# Side-chain swaps in a minibinder against a tetratricopeptide repeat protein

The target is tetratricopeptide repeat protein 21B-like from Decapoda, possibly a single domain of it.

Target sequence: MTEADALFKSKIHYYGREQYYQAMQDTCVAATKKFGNDPIYRFYSAVSHLLQGCTQEAIRQLQPLQNDREVMLGTTLALIYAHRHCQVV

Starting binder: SPEEEEEVEKLKKQFLEKKDIFIADLKKVANDPSMSREERMKKIDAMAEQTKSLIELLLEPVGPISPEHTLDLIELAGIYDKAIKEYLAIVRQ

The two are predicted to dock like this:
Amino acid sequence: MTEADALFKSKIHYYGREQYYQAMQDTCVAATKKFGNDPIYRFYSAVSHLLQGCTQEAIRQLQPLQNDREVMLGTTLALIYAHRHCQVV
Amino acid sequence: SPEEEEEVEKLKKQFLEKKDIFIADLKKVANDPSMSREERMKKIDAMAEQTKSLIELLLEPVGPISPEHTLDLIELAGIYDKAIKEYLAIVRQ
């Protein structure tokens, strides 16, 4: 893991824990542009949508990640949460 | 809520306790001289699927949880994902 890659991951975790979800998402987008289409950044981008309450968009982005061995278990957990909080009266 | 905090803390403890056992089992399978490379990869894939089923089972009775706690649990699951990736890479070499 390069220093730049470690910095982006640290920012993602910091922003997520501090509830700065838009900044978290922006960091994931920037990381994708810099490091390519790495599934870890796609995953955390989807998670940032989920944490913002954009549940349908999160499900859409998480579904193709379900079988990616790098993010499979995190995606499984995220989808369970998303489906339980996807309620329309 | 106090109930949510207690449920989440129990889940976190289970993920952390099972993590060490899971990683030890991955290491044992990855380095097993009695299995071919293909057999070791299939076994690790099976372990990953079993863990997916366990996550589904453990979360079934849990009620709504806050985004902060959800992120914590997602990150704990990520430790398992990272370990699977690392040991599959070792076996592929």

All structures and effects of swaps described here are computed predictions, not measurements.

## Trial 1: D81V

D81V is predicted to be severely damaging. D81, on the binder's third helix, lies against target E70, V71 and L73 and hydrogen-bonds to the backbone of M72, L73 and G74. Valine keeps some packing but cannot accept hydrogen bonds, so the loss probably reflects a missing polar anchor.

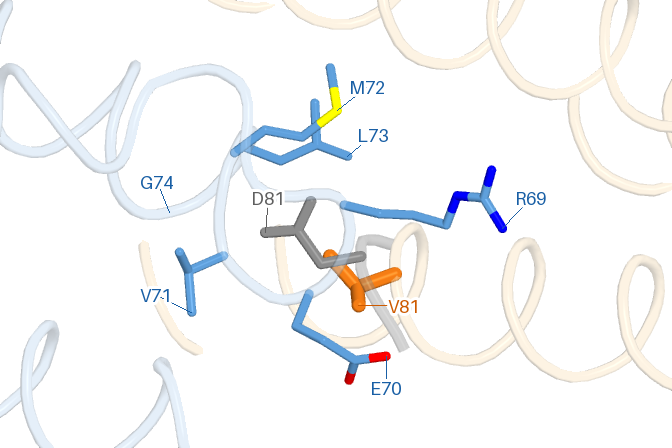
D81V beside target residues R69 to G74, with the old side chain gray, the new one orange and the target blue. Here and below, any dashes link polar atoms that lie close in one sampled model; the text goes by what most predictions agree on, which may be fewer bonds.

## Trial 2: P67F/I84A/R92Y

P67F/I84A/R92Y brings a large predicted loss. Beforehand, these third-helix residues contribute little directly: P67 grazes target Y21, L51 and Y81, I84 grazes L73, and R92 has no consistent partner. The variant cannot be placed reliably on the target, so contacts cannot identify the culprit.

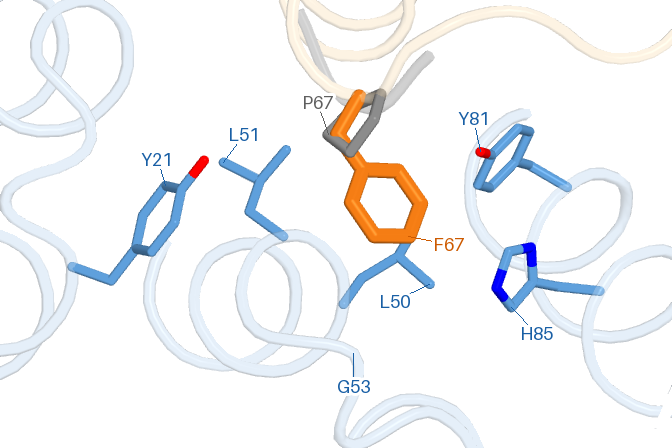
P67F with target Y21, L50, L51 and Y81.

## Trial 3: E49A/I84F

With E49A/I84F, predicted affinity falls. Position 49, on the second helix, only brushes target M72 either way, while phenylalanine at 84 makes fuller contact with target L73. The contacts leave the decline unexplained.

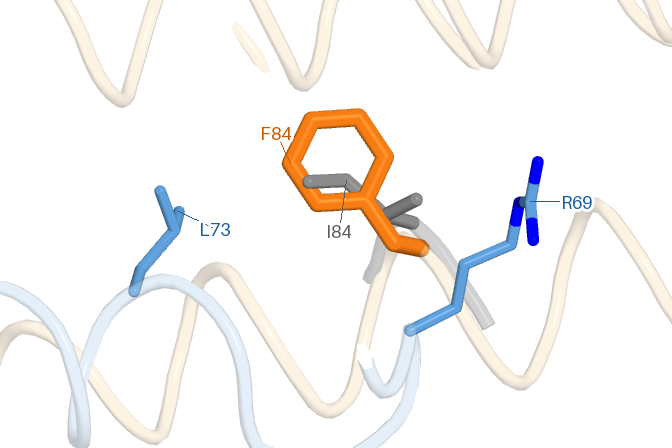
I84F with target R69 and L73.

## Trial 4: E56L/E60I/L88F

E56L/E60I/L88F is a much poorer predicted binder. Leucine at 56 keeps target T76 and adds I80, position 60 stays at the fringe of target R84, and phenylalanine at 88 still meets R69. Removing two glutamates near R84 might weaken electrostatic attraction, but the bulkier 88 could also be responsible.

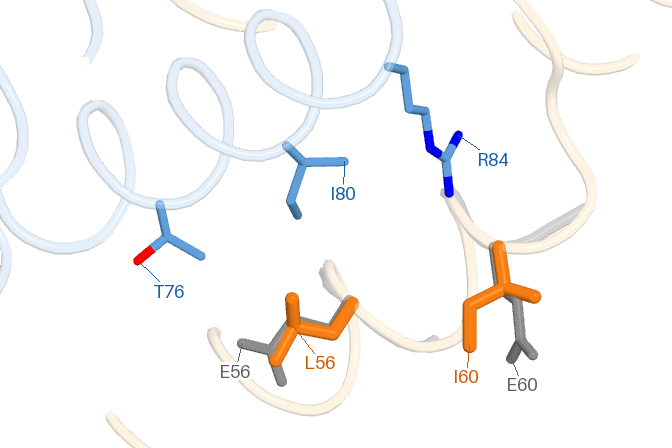
E56L and E60I with target T76, I80 and R84.

## Trial 5: I55V/L88M

I55V/L88M is predicted to be damaging. Valine at 55 still sits on target L73 and L77, though with one carbon fewer, and methionine at 88 gives up leucine's contact with target R69. Either change could loosen the fit.

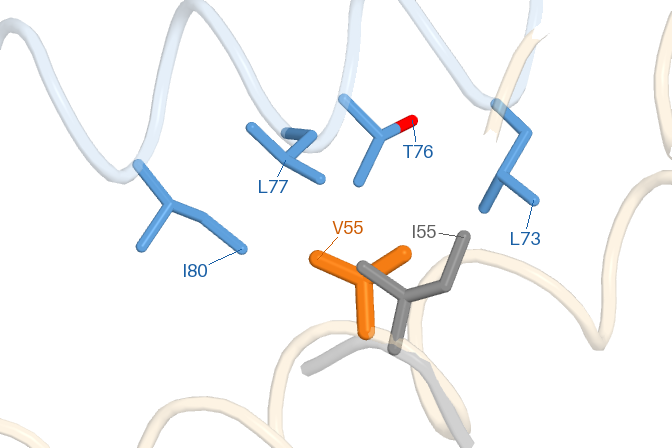
I55V with target L73, T76, L77 and I80.

## Trial 6: A77L

A77L is predicted to be tolerated, with no real gain. The larger third-helix side chain reaches target L77 as well as L73, while binder F15 loses touch with target L77. The packing seems to be redistributed, and the starting design remains the current lead.

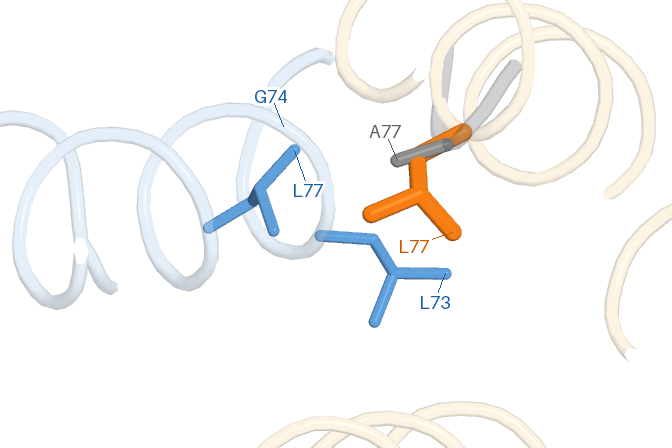
A77L with target L73, G74 and L77.

## Trial 7: T51A/L59F

Predicted affinity holds steady with T51A/L59F. On the second helix, alanine at 51 still touches target L73, suggesting that the threonine hydroxyl is dispensable. Phenylalanine at 59 preserves the packing on target L77 and I80 and the backbone hydrogen bond to R84.

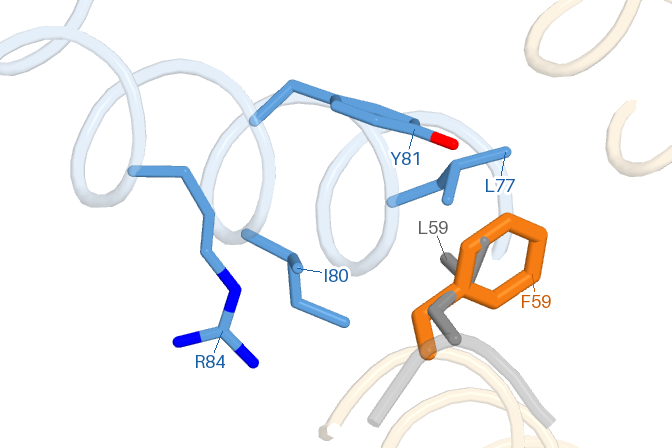
L59F with target L77, I80, Y81 and R84.

## Trial 8: L59F

Alone, L59F is predicted to be neutral. The ring covers target L77 and I80 as leucine does, and the backbone bond to target R84 passes to binder E60. This patch apparently accepts extra bulk without rewarding it.

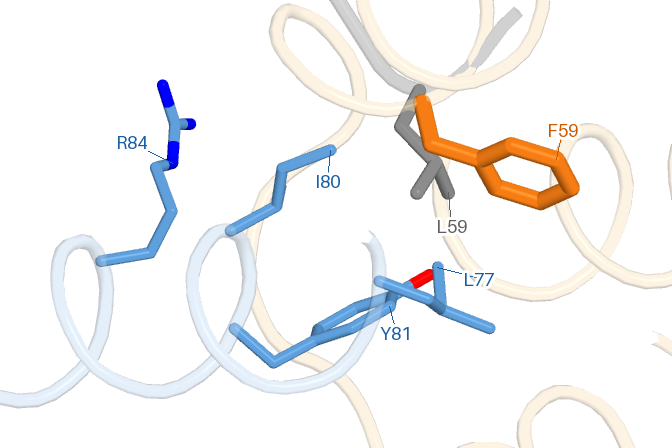
L59F on its own, with target L77, I80, Y81 and R84.

## Trial 9: A48L/R92K

A48L/R92K makes little predicted difference. Leucine at 48, on the second helix, settles against target R69 and L73, where alanine has only glancing contacts. Lysine at 92, however, brings a positive charge near R69, and binder D81 loses its bond to target M72. These effects may cancel.

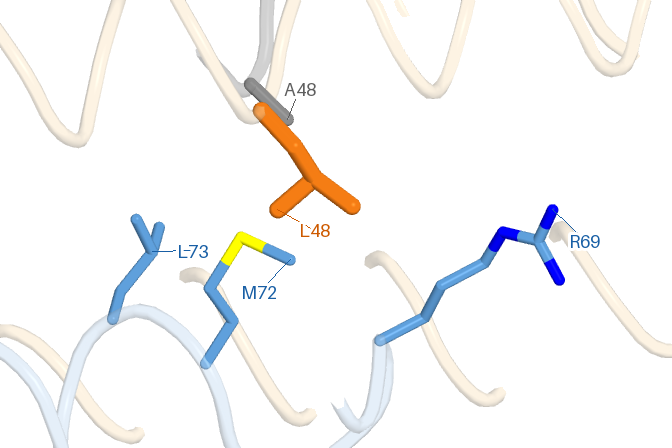
A48L with target R69, M72 and L73.

## Trial 10: M41L/T70L

M41L/T70L is a predicted gain and becomes the current lead. Position 41 has no lasting target contact with either side chain. Early in the third helix, leucine at 70 keeps threonine's contact with target Y81 and adds L50. A nonpolar side chain suits those neighbours, making T70L the likelier cause, although it is not tested alone.

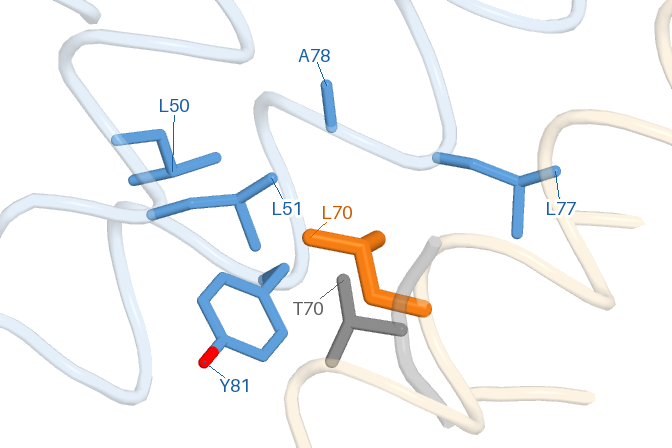
T70L with target L50, L51, L77, A78 and Y81.

## Trial 11: K18G

K18G leaves predicted affinity essentially unchanged. Neither lysine nor glycine at this first-helix position engages the target, which fits the result.

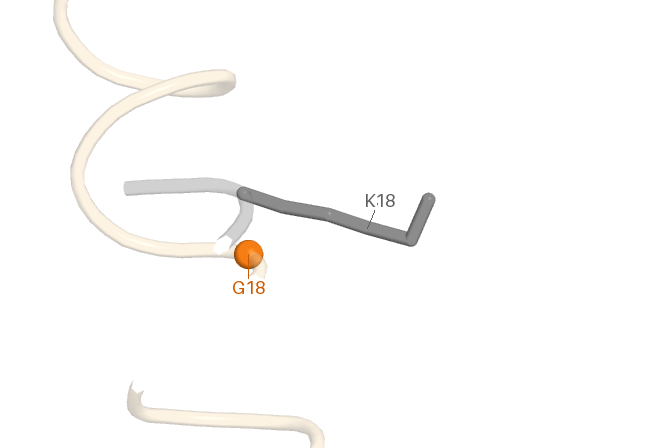
K18G, with no target residue close enough to be drawn.

## Trial 12: K52Y/E60Q/I65E

Predicted affinity falls sharply with K52Y/E60Q/I65E. Tyrosine at 52 adds target L73 to lysine's contacts with M72 and T76, while binder D81 loses its bond to M72. Position 60 remains marginal to target R84. In the binder's loop, glutamate at 65 abandons isoleucine's packing on target Y81. That lost hydrophobic contact is a plausible cause, though the swaps cannot be separated.

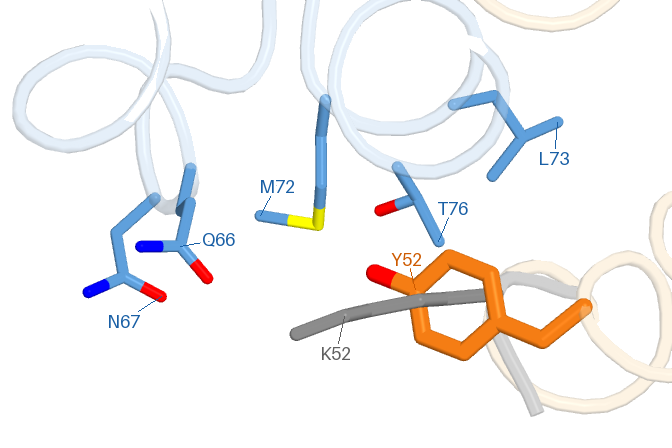
K52Y with target Q66, N67, M72, L73 and T76.

## Trial 13: E49D

E49D is predicted to be tolerated, without benefit. In the current lead, E49 forms a salt bridge with target R69, and the shorter aspartate maintains it. Either acid seems to serve.

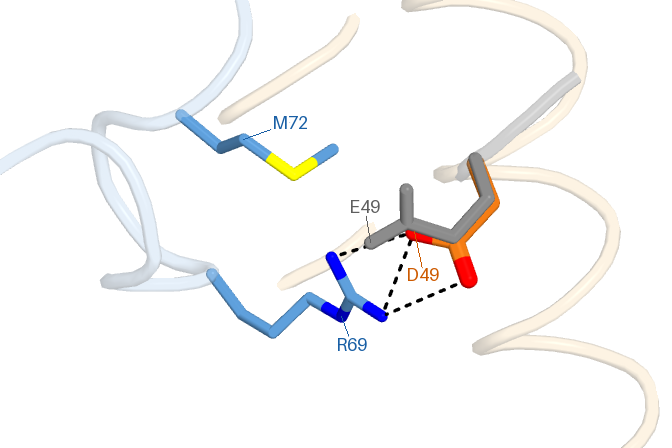
E49D with target R69 and M72.

## Trial 14: L70I/I74V

L70I/I74V is about as good a predicted binder as the current lead. Isoleucine at 70 stays on target Y81 and trades L50 for L51. Valine at 74 retains target F43 but no longer reaches Y44 or V47. Both remain hydrophobic, which may be enough here.

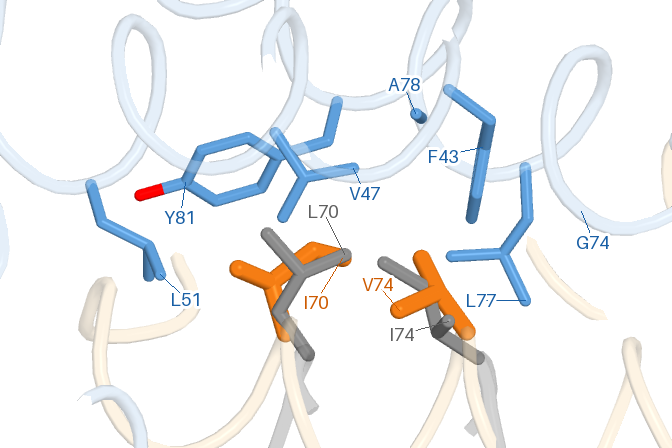
L70I and I74V with target F43, V47, L51, L77 and Y81.

## Trial 15: E56K/L70T

E56K/L70T produces a predicted loss. Lysine at 56 reverses the charge and loses target I80 while keeping T76. Restoring threonine at 70 gives up target L50. This fits a preference for a larger hydrophobic residue at 70, but E56K may share the blame.

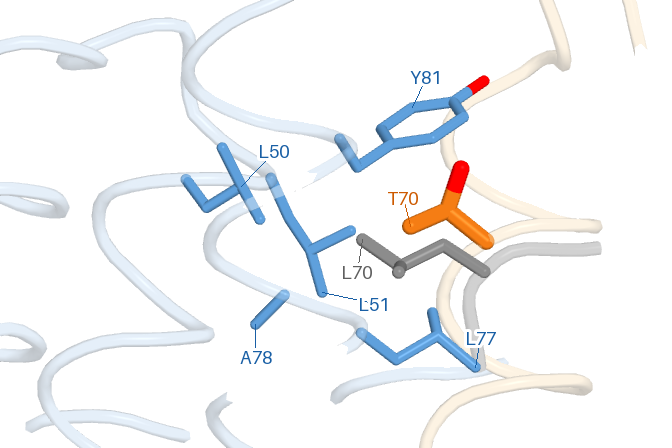
L70T with target L50, L51, L77, A78 and Y81.

## Trial 16: L71F

L71F is predicted to be advantageous and joins the current lead. Like leucine, phenylalanine lies against target G16, R17 and L51. Glycine's lack of a side chain leaves room that a flat ring probably fills better. Nearby, binder P67 gains target Y21 and binder L70 gains L51, although binder E75 loses a salt bridge to R17.

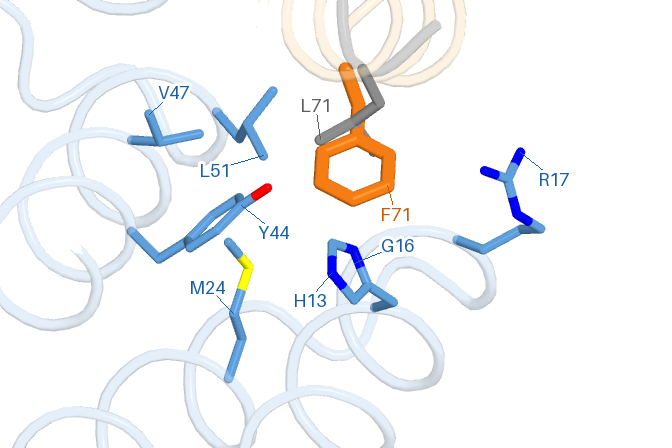
L71F with target G16, R17, M24, V47 and L51.

## Trial 17: E60A/E68P/I74L

E60A/E68P/I74L is a predicted draw. Alanine at 60 keeps the hydrogen bond to target R84, which uses the binder's backbone. Proline at 68 rests on target Q19, which glutamate only skims in the current lead. Leucine at 74 stays on target V47 and exchanges F43 for L77 and A78.

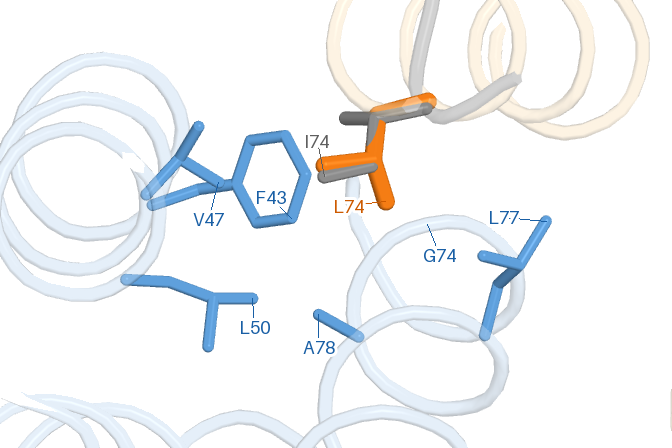
I74L with target F43, V47, L77 and A78.

## Trial 18: A48L/L59V

With A48L/L59V, predicted affinity hardly moves. Leucine at 48 covers target R69, M72 and L73, while valine at 59 withdraws from target L77 and I80 and meets Y81 instead. One may offset the other, or both may matter little.

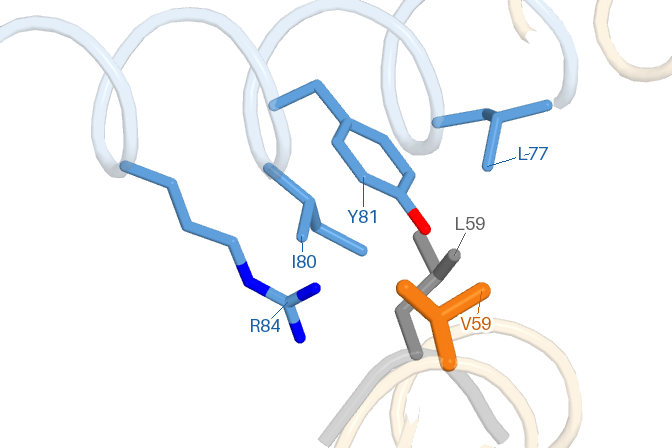
L59V with target L77, I80, Y81 and R84.

## Trial 19: A48L/E68P/A77I

A48L/E68P/A77I is a better predicted binder and becomes the current lead. Leucine at 48 again covers target R69, M72 and L73. Proline meets target Q19 from the start of the third helix, where its rigid ring is easily accommodated. Isoleucine at 77 extends alanine's contact with target L73 to L77. Fuller hydrophobic packing probably helps, but no single swap can be credited: A48L and E68P also appear in neutral combinations, and A77I is never tried alone.

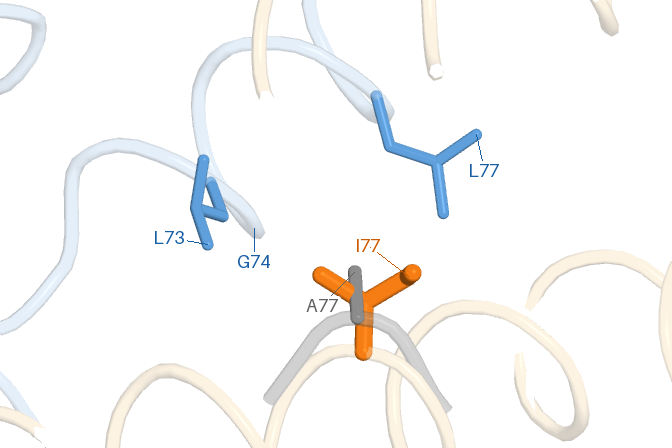
A77I with target L73, G74 and L77.

## The final design and what this target wants

The best design carries M41L/A48L/E68P/T70L/L71F/A77I. It is a far better predicted binder than the start, with a confidently modelled interface.

Final sequence: SPEEEEEVEKLKKQFLEKKDIFIADLKKVANDPSMSREERLKKIDAMLEQTKSLIELLLEPVGPISPPHLFDLIELIGIYDKAIKEYLAIVRQ

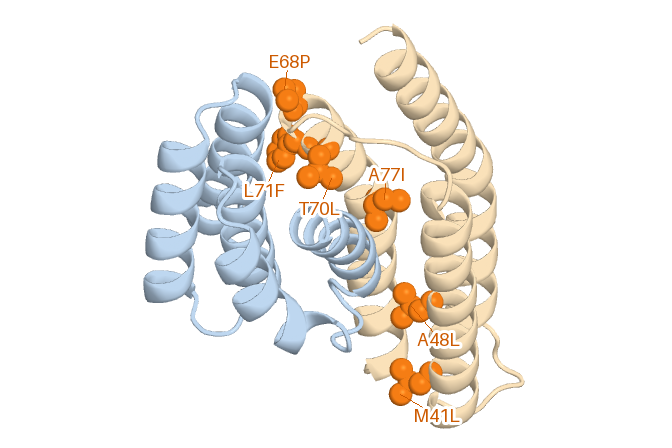
The final complex, with the target pale blue, the binder pale orange and the changed side chains as orange spheres.

The predictions favor a broad hydrophobic face on the binder's second and third helices, with aspartate at 81 hydrogen-bonding to the target backbone at L73 and G74. Around target L73 and L77, they favor aliphatic side chains at binder 48, 55, 59 and 77, although 59 also accepts phenylalanine. Further along, they favor phenylalanine at 71 over target G16, leucine or isoleucine at 70 by target L50, L51 and Y81, and an aliphatic residue at 74 near target F43 and V47. Binder I65 on target Y81 and the prolines at 67 and 68 complete that end.

At the edges, the final model pairs binder D45 with target R69, E75 with H13 and R17, and K85 with D38. The clearest thing to avoid is replacing D81 with a nonpolar residue such as valine. More tentatively, since the evidence comes from combined swaps, the predictions favor keeping I55, E56, I65, P67, I84 and L88. Added bulk alone is no guide, as several variants gain packing while their predicted affinity stays level or falls.